# Antibody mutations against a Eubacteriales Smr domain-containing protein

Target, an Smr domain-containing protein from Eubacteriales: MINRMDRVKRYGLDLSVDIHGMRAYAARCLLVQLLPLAARDRDAKVLIVIHGFHSGTVLRDMVRKELKSPFIKERRPGMTDGQTILVLNKKKQGPYL

Starting antibody Fv, numbered sequentially along each chain: VH: EVQLVESGGGLVQPKGSLKLSCAASGFTFSDHSMNWVRQAPGKGLEWVARIMIKDDGYVTYYADSVKDRFTISRDDSQSMLYLQMNNLKTEDTAMYYCVRGDFDYWGQGTSVTVSS VL: DIQMTQSPASLSASVGETVTITCRASGNIGINLAWFQQKQGKSPQLLVYNTDNLADGVPSRFSGSGSGTQYSLKINSLQPEDFGSYYCQHPNPSSTTFGGGTKLEIK

Folding the sequences together gives this model.
């Protein structure tokens, strides 16, 4: 079992997760686990995904085009090409685990 | 090796026009947003314009100081970035840098002098 | 638009010293701050992005920190090649801004 929640940081009110250098499967799994937690966070309205693109666009394309989650309301380009903003769907409730 | 090579700078009179070019190589140009950044002699850095990628609709953004006078454009098939500068003013005098979207690679710059 | 106020404007230091350059944003910019080094006559080079991430090839004596509106670049054990100008930057697709710069000179 891989737990990479140590990659999650808070900058002010926003949450960020740094997935650069991760394999796409592991990064997808982390995001699927993180998104319901981020959506329940009192203060966060977005999750900032730091994916980079130095070794290609695999992670960027996964985050911007492929990842499906009921907790994503909208996807926006980040402040840089190596960053994507996921606007959280605060209306969704994840299944009780 | 990532390379960005600017050209088209020179001496121009006020109210004149000039078109800068930037040839990109060593990376997939169409995957990256692109910027122009300028630096007046002895001064700091000033961002000028940005053009997004095709997937983002090629949206363009401009600094207020150049809006409506400058037009950024790109040709992904030729890996070229352009800056059309119209109605030039003396305060546009600067070194102009072609800059990749994450600001991780900068060209060597091309010099523009606007003088009577 | 966010304005970046960088201080000091100039700084003299000796090889081996540790220096800190600061940057204040006019509003909350979160993770979105970068630092650049520019040696005289050369293009700027990225040092730090996303507040505290070192760019590839940047020595570990450089470090970035900060949050909200207050950010710092720290250079430990200055080397001769570290002298030059430093700029902070808030990268924003629609309105990217740079600080006014800090000239780091040999004492």
């Amino acid at each position: 079992m891989i737990n990479r929640m140590d990659r999650v940081k808070r900058y002010g009110l926003d949450l960020s997760v740094d997935i650069h250098g991760m394999r796409a499967y592991a990064a997808r799994c982390l995001l699927v686990q993180l998104l319901p937690l981020a959506a329940r966070d009192r203060d966060a309205k977005v999750l900032i995904v730091i994916h980079g693109f130095h070794s290609g666009t695999v992670l960027r394309d996964m985050v911007r085009k492929e990842l499906k989650s009921p907790f994503i309301k909208e996807r926006r380009p980040g402040m840089t090409d190596g960053q994507t903003i996921l606007v959280l769907n605060k209306k969704k409730q994840g299944p009780y685990l | 090796e990532v390379q960005l090579v600017e050209s088209g700078g020179g001496l121009v009179q006020p109210k004149g026009s000039l078109k800068l070019s930037c040839a990109a190589s060593g990376f997939t140009f169409s995957d990256h947003s692109m910027n122009w950044v300028r630096q007046a002699p002895g001064k700091g850095l000033e961002w000028v314009a940005r053009i997004m990628i095709k997937d983002d609709g090629y949206v363009t953004y401009y600094a207020d100081s150049v809006k409506d006078r400058f037009t950024i454009s790109r040709d992904d098939s030729q890996s070229m970035l352009y800056l059309q500068m119209n109605n030039l003013k003396t305060e546009d005098t600067a070194m102009y840098y072609c800059v990749r979207g994450d600001f991780d690679y900068w060209g060597q710059g091309t010099s523009v002098t606007v003088s009577s | 638009d966010i304005q970046m106020t960088q201080s000091p404007a100039s700084l003299s230091a000796s090889v081996g010293e540790t220096v800190t350059i600061t940057c204040r944003a006019s509003g909350n910019i979160g993770i979105n701050l970068a630092w650049f080094q520019q040696k005289q006559g050369k293009s700027p080079q990225l040092l730090v992005y996303n507040t505290d991430n070192l760019a590839d090839g940047v020595p570990s004596r450089f470090s970035g920190s900060g949050s909200g509106t207050q950010y710092s670049l720290k250079i430990n054990s200055l080397q001769p090649e570290d002298f030059g100008s430093y700029y902070c930057q808030h990268p924003n697709p629609s309105s990217t801004t740079f600080g006014g710069g800090t000239k780091l000179e040999i004492k």

All structures and binding outcomes here come from computational prediction, not from measurement.

## Light G30->N and light I31->V

These CDR-L1 mutations were predicted to weaken binding sharply relative to the starting design. Light G30 had grazed target Y11, while light I31 rested against target Y11 and I50. The mutant could not be placed reliably, leaving it unclear whether replacing the glycine or shortening the isoleucine did the damage.

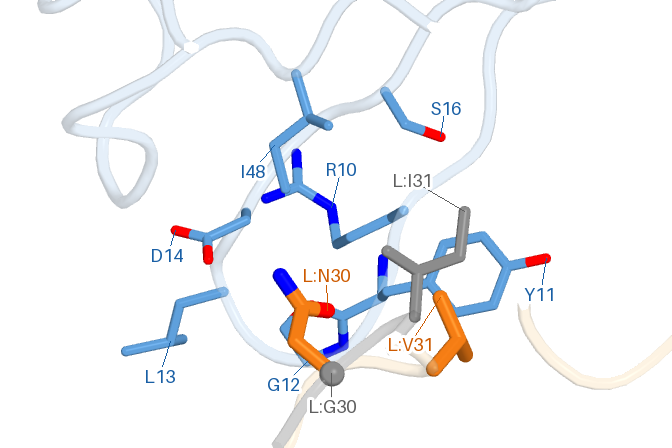
Light G30->N and I31->V overlaid on the earlier pose near target Y11 and I48, with old side chains gray, new ones orange and target residues blue. Here and below, any dashes link polar atoms that lie close in one sampled model; only those that persist from model to model count as bonds in the text.

## Heavy S33->D

With aspartate at this CDR-H1 position, the modelled interface deteriorated severely. The serine had hydrogen-bonded to target D81, including through backbone. No dependable pose emerged, plausibly because the mutation set an acid against another acid.

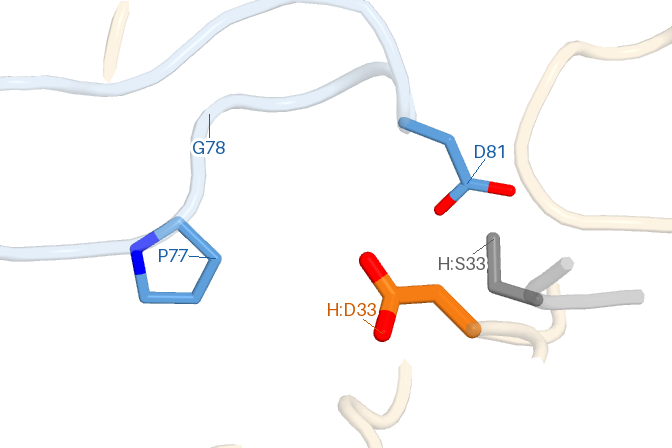
Heavy S33->D near target P77, G78 and D81.

## Heavy S33->D and light N92->S

Pairing that aspartate with a serine in CDR-L3 was also predicted to weaken binding greatly. Light N92 had lain against target M79, but the mutant's placement was again uncertain. Since heavy S33->D was enough to cause this alone, little could be learned about the serine.

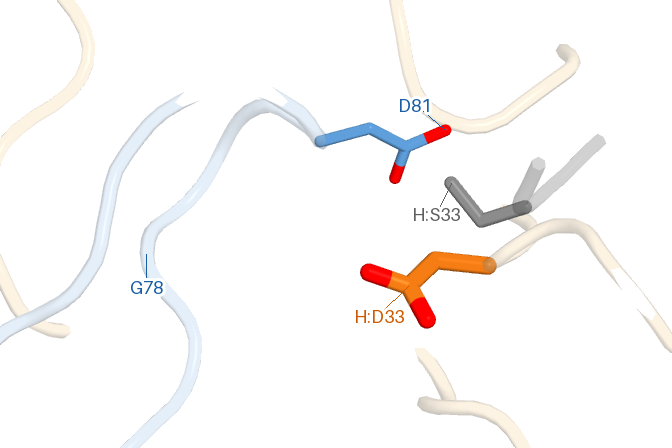
Heavy S33->D beside target G78 and D81.

## Heavy R50->V and light D56->L

The modelled interface deteriorated with these mutations in CDR-H2 and CDR-L2. Heavy V50 sat more closely against target M79 than the arginine had, while light L56 lost the aspartate's faint contact with target H54. Removing a positive charge near target D81 may have been costly, but neither mutation was tested alone.

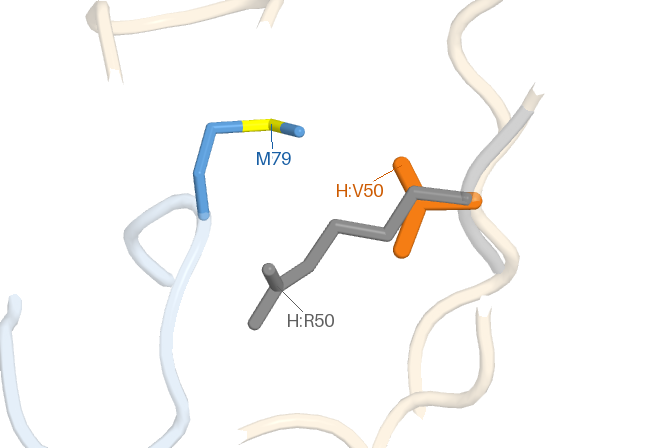
Heavy R50->V near target M79, with the old binder overlaid on the new pose.

## Light T51->Y

A tyrosine at this CDR-L2 position improved the modelled interface greatly, and the mutant became the running best. Like the threonine, it leaned on target Y11, but with a much broader face. Light framework residues S67 and G68 gained backbone hydrogen bonds to target Y11, and light I31 reached target I48. The ring probably helped the surrounding loops settle around the target tyrosine.

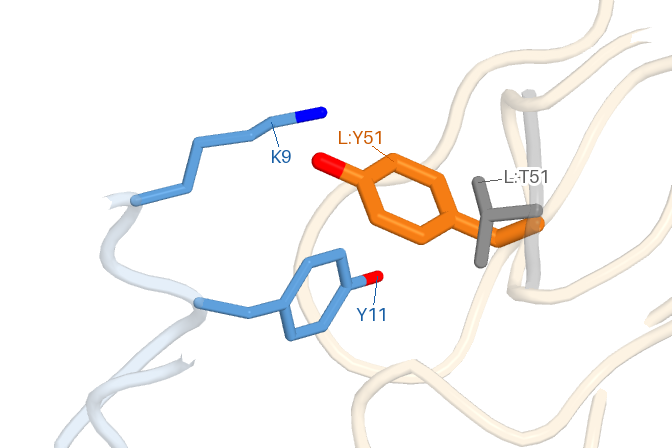
Light T51->Y beside target K9 and Y11.

## Heavy S33->H

Predicted binding weakened drastically with histidine in this CDR-H1 position, and no reliable pose was found. Histidine can donate a hydrogen bond, so that ability alone seemed insufficient. Together with the aspartate result, this suggested that the space beside target D81 suited a small, uncharged hydroxyl.

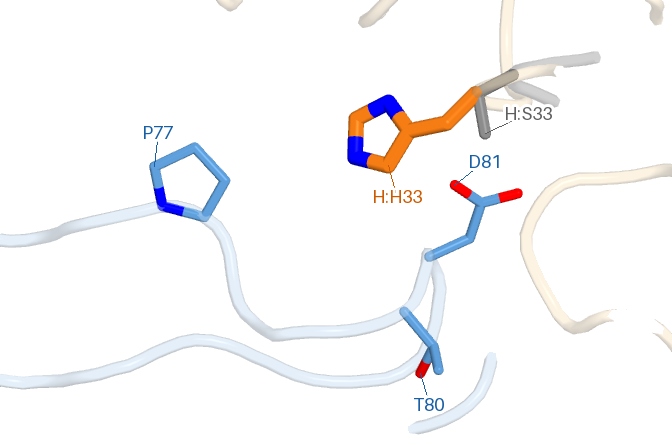
Heavy S33->H near target P77, T80 and D81.

## Heavy F103->Y and light N53->I

These mutations, in CDR-H3 and CDR-L2, were predicted to strengthen binding, and both entered the running best. Light position 53 traded a hydrogen bond to target D18 for nonpolar contact with target I50, a natural partner for isoleucine. Heavy position 103 stayed clear of the target with either ring. The light mutation was therefore the likelier cause, though it was not isolated.

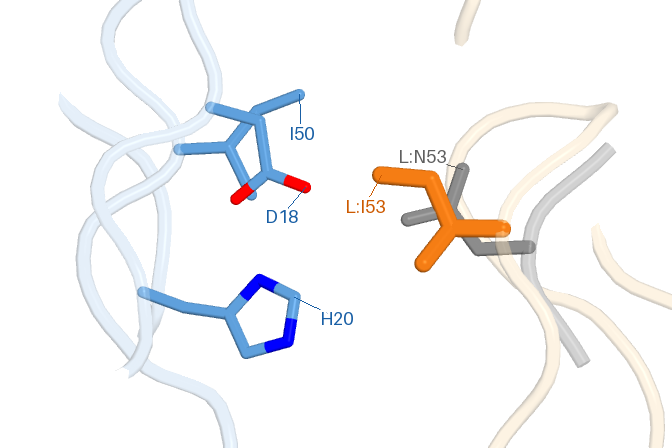
Light N53->I among target D18, H20 and I50.

## Heavy K54->E

Reversing this CDR-H2 charge left the modelled interface about as good as before, and the mutation was not kept. Neither side chain made lasting contact with the target, which probably explained the indifference. Heavy H32 picked up contact with target F53 without evident benefit.

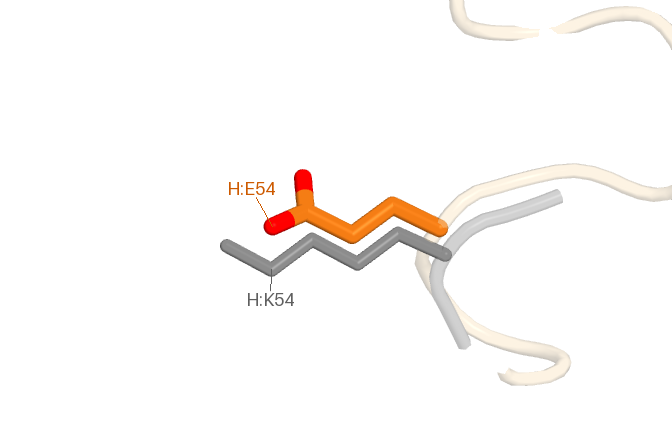
Heavy K54->E, with no target residue close enough to be drawn.

## Heavy D102->G

Removing this CDR-H3 side chain was predicted to weaken binding. The aspartate had fitted against target F53, T80 and D81 and hydrogen-bonded to the backbone of target D81 and G82. Glycine lost those bonds and only skimmed the surface. They were apparently worth more than any relief from having an acid close to target D81.

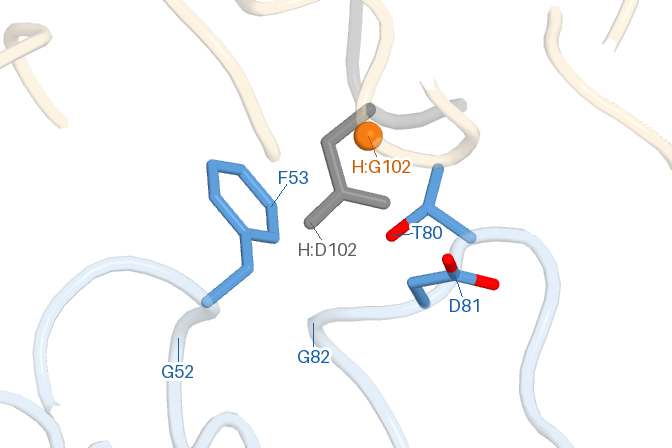
Heavy D102->G near target F53, T80, D81 and G82.

## Heavy D31->W

Tryptophan at this CDR-H1 position made little difference to predicted binding and was not carried forward. It retained the contact with target T57 and the backbone hydrogen bond to target R60, and also reached target G56. Heavy H32 replaced heavy D104 against target F53. The side chain probably mattered little because the hydrogen bond used backbone.

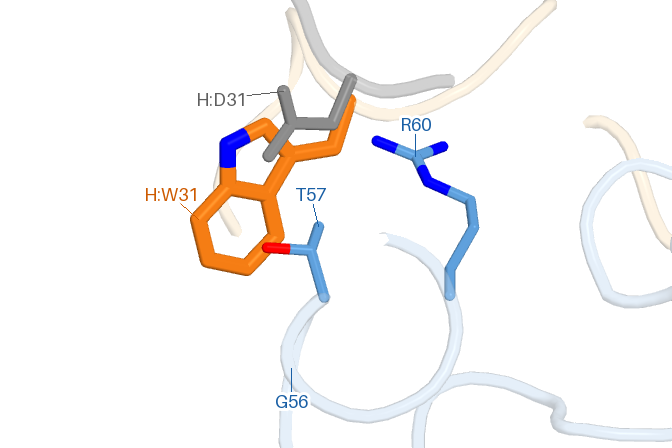
Heavy D31->W beside target G56, T57 and R60.

## Light N32->D

The modelled interface held steady after this CDR-L1 mutation, so the running best stood. Aspartate, nearly the same shape as asparagine, preserved the contact with target M79 and the hydrogen bond to target Q83, whose amide can donate to either. Target F53 exchanged heavy D102 and D104 for heavy H32.

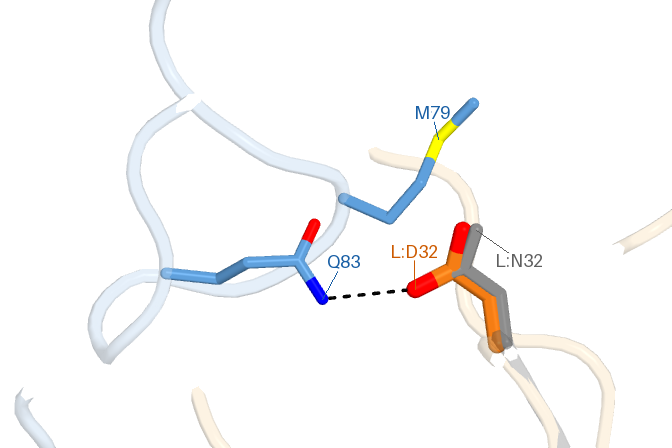
Light N32->D next to target M79 and Q83.

## Light Y51->R

Replacing the CDR-L2 tyrosine with arginine was predicted to weaken binding substantially. Arginine still lay against target Y11, and light G30 even gained a backbone hydrogen bond to it, so the contacts did not explain the loss. A flexible, positive side chain near target K9 may have been a poor substitute for a neutral ring.

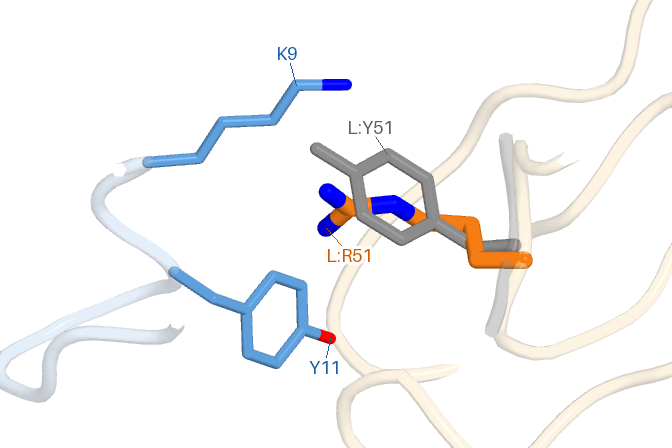
Light Y51->R near target K9 and Y11.

## Light P93->K

This CDR-L3 mutation improved the modelled interface and joined the running best. Proline had pressed against target M79, whereas lysine only brushed target P77, G78 and M79. Target F53 again exchanged heavy D102 and D104 for heavy H32, a shift already seen without benefit. The contacts offered no clear reason for the gain, though removing proline may have let the loop relax.

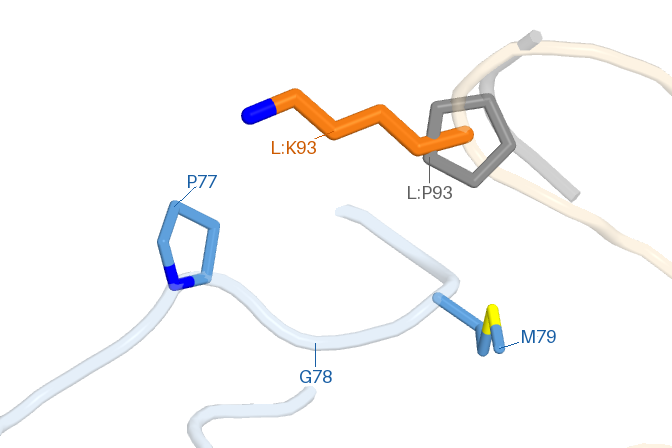
Light P93->K alongside target P77, G78 and M79.

## Light G30->M and light Y49->W

The modelled interface deteriorated markedly with these CDR-L1 and framework mutations. Both enlarged previously faint contacts: light M30 met target Y11, and light W49 met target H20, I50 and G52. Light I53 also reached target H20. However, light I31 lost target I48 and I50, and light N50 lost its hydrogen bond to target Q83. The added bulk seemed to displace more useful interactions.

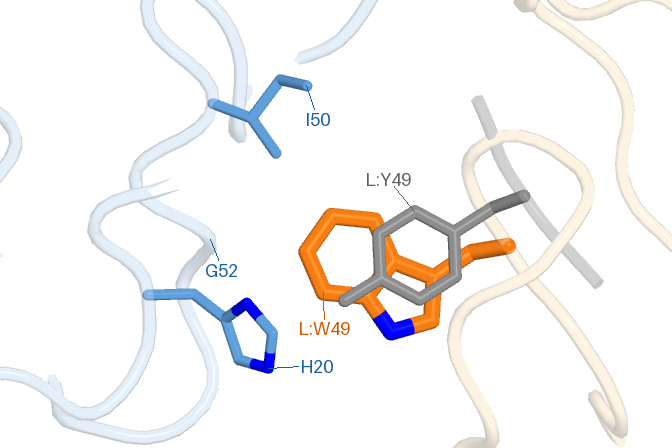
Light Y49->W against target H20, I50 and G52.

## Heavy D102->N and light Y49->H

Predicted binding weakened with this CDR-H3 and framework pair. Heavy N102 kept the hydrogen bonds to the backbone of target D81 and G82, removed the like-charge pairing, and touched target F53 in place of T80. Light H49 lost the tyrosine's slight contact with target H20 and I50. The pose also moved, and neither mutation could be blamed individually.

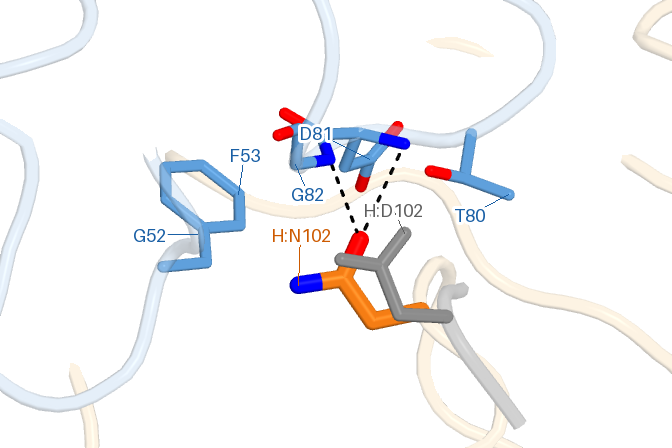
Heavy D102->N near target F53, T80, D81 and G82.

## Light Y51->W

A larger ring at this CDR-L2 position left predicted binding essentially unchanged, and tyrosine was retained. Tryptophan covered target Y11 and extended to target K9. Light D52 added close contact with target K9, and heavy D31 formed a salt bridge with target R60. Set beside threonine and arginine, the result suggested that an aromatic face was what counted.

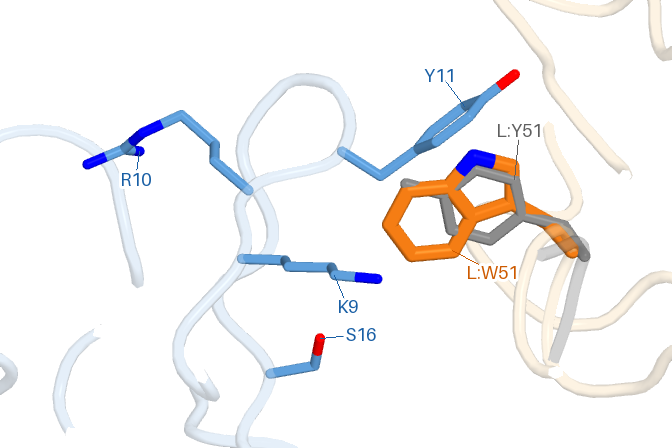
Light Y51->W beside target K9, R10, Y11 and S16.

## Heavy H32->F and light N50->F

Phenylalanines at these CDR-H1 and CDR-L2 positions made the modelled interface deteriorate steeply. Heavy F32 stayed against target F53, joined by heavy D102 and D104. Light F50 touched target I50 and Q83 but could not hydrogen-bond to the glutamine, and light I53 lost contact with target D18. The missing bond was a plausible cause, although the mutations were not separated.

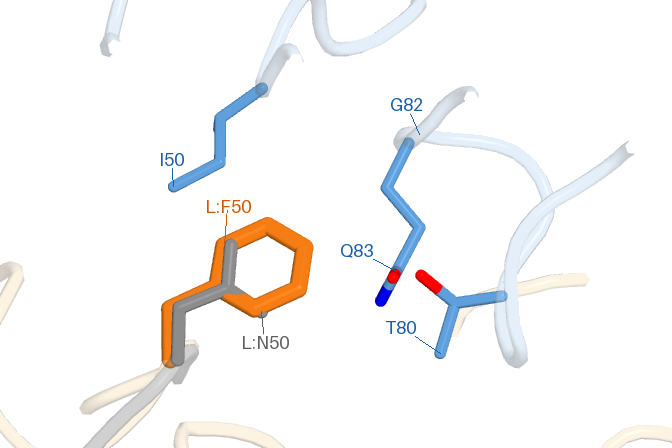
Light N50->F near target I50, T80, G82 and Q83.

## Light Y49->W

On its own, this framework mutation was predicted to weaken binding, and it was dropped. Tryptophan pressed against target H20, I50 and F53, while light I53 lost target D18, perhaps through crowding. The decline was smaller than when light G30->M accompanied it, suggesting that the methionine had added to the harm.

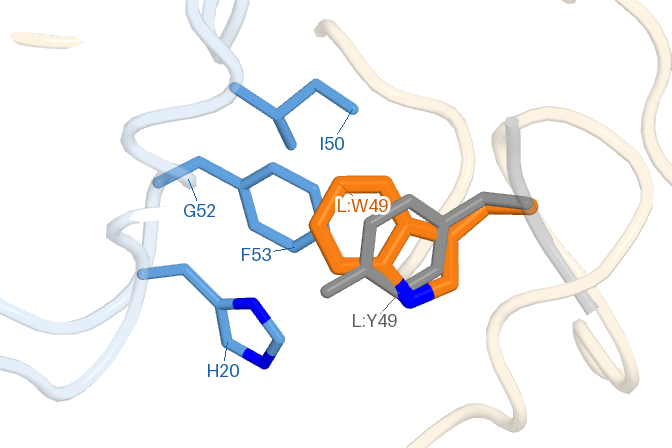
Light Y49->W among target H20, I50, G52 and F53.

## The resulting design and the target's preferences

The best design carried heavy F103->Y with light T51->Y, N53->I and P93->K. Its interface was confidently modelled, and it was predicted to bind far more strongly than the starting design.

Final sequence: VH: EVQLVESGGGLVQPKGSLKLSCAASGFTFSDHSMNWVRQAPGKGLEWVARIMIKDDGYVTYYADSVKDRFTISRDDSQSMLYLQMNNLKTEDTAMYYCVRGDYDYWGQGTSVTVSS VL: DIQMTQSPASLSASVGETVTITCRASGNIGINLAWFQQKQGKSPQLLVYNYDILADGVPSRFSGSGSGTQYSLKINSLQPEDFGSYYCQHPNKSSTTFGGGTKLEIK

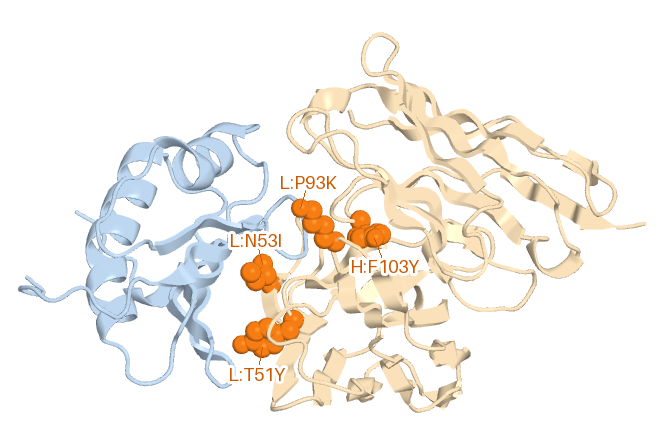
The final complex, with the target pale blue, the binder pale orange and side chains that differ from the start as orange spheres.

Around target Y11, the predictions favored an aromatic residue, tyrosine or tryptophan, at light 51. Light S67, G68 and Y71 supplied hydrogen bonds to that target tyrosine, and light D52 paired with target K9. Nonpolar light I31 and I53 covered target I50, with light I31 also reaching target I48.

Along target M79 to Q83, the predictions favored compact polar residues: serine at heavy 33, aspartate at heavy 102, asparagine or aspartate at light 32, and probably asparagine at light 50. Heavy R50 formed a salt bridge with target D81 in the final model, and lysine was preferred to proline at light 93. Heavy 31 and 54 tolerated very different side chains.

The predictions argued against aspartate or histidine at heavy 33, glycine at heavy 102, arginine at light 51 and tryptophan at light 49. Replacing light G30 also looked risky, though it was only tested in combination. Extra contact was of little use where it came at the expense of existing hydrogen bonds or a neighbouring residue's fit.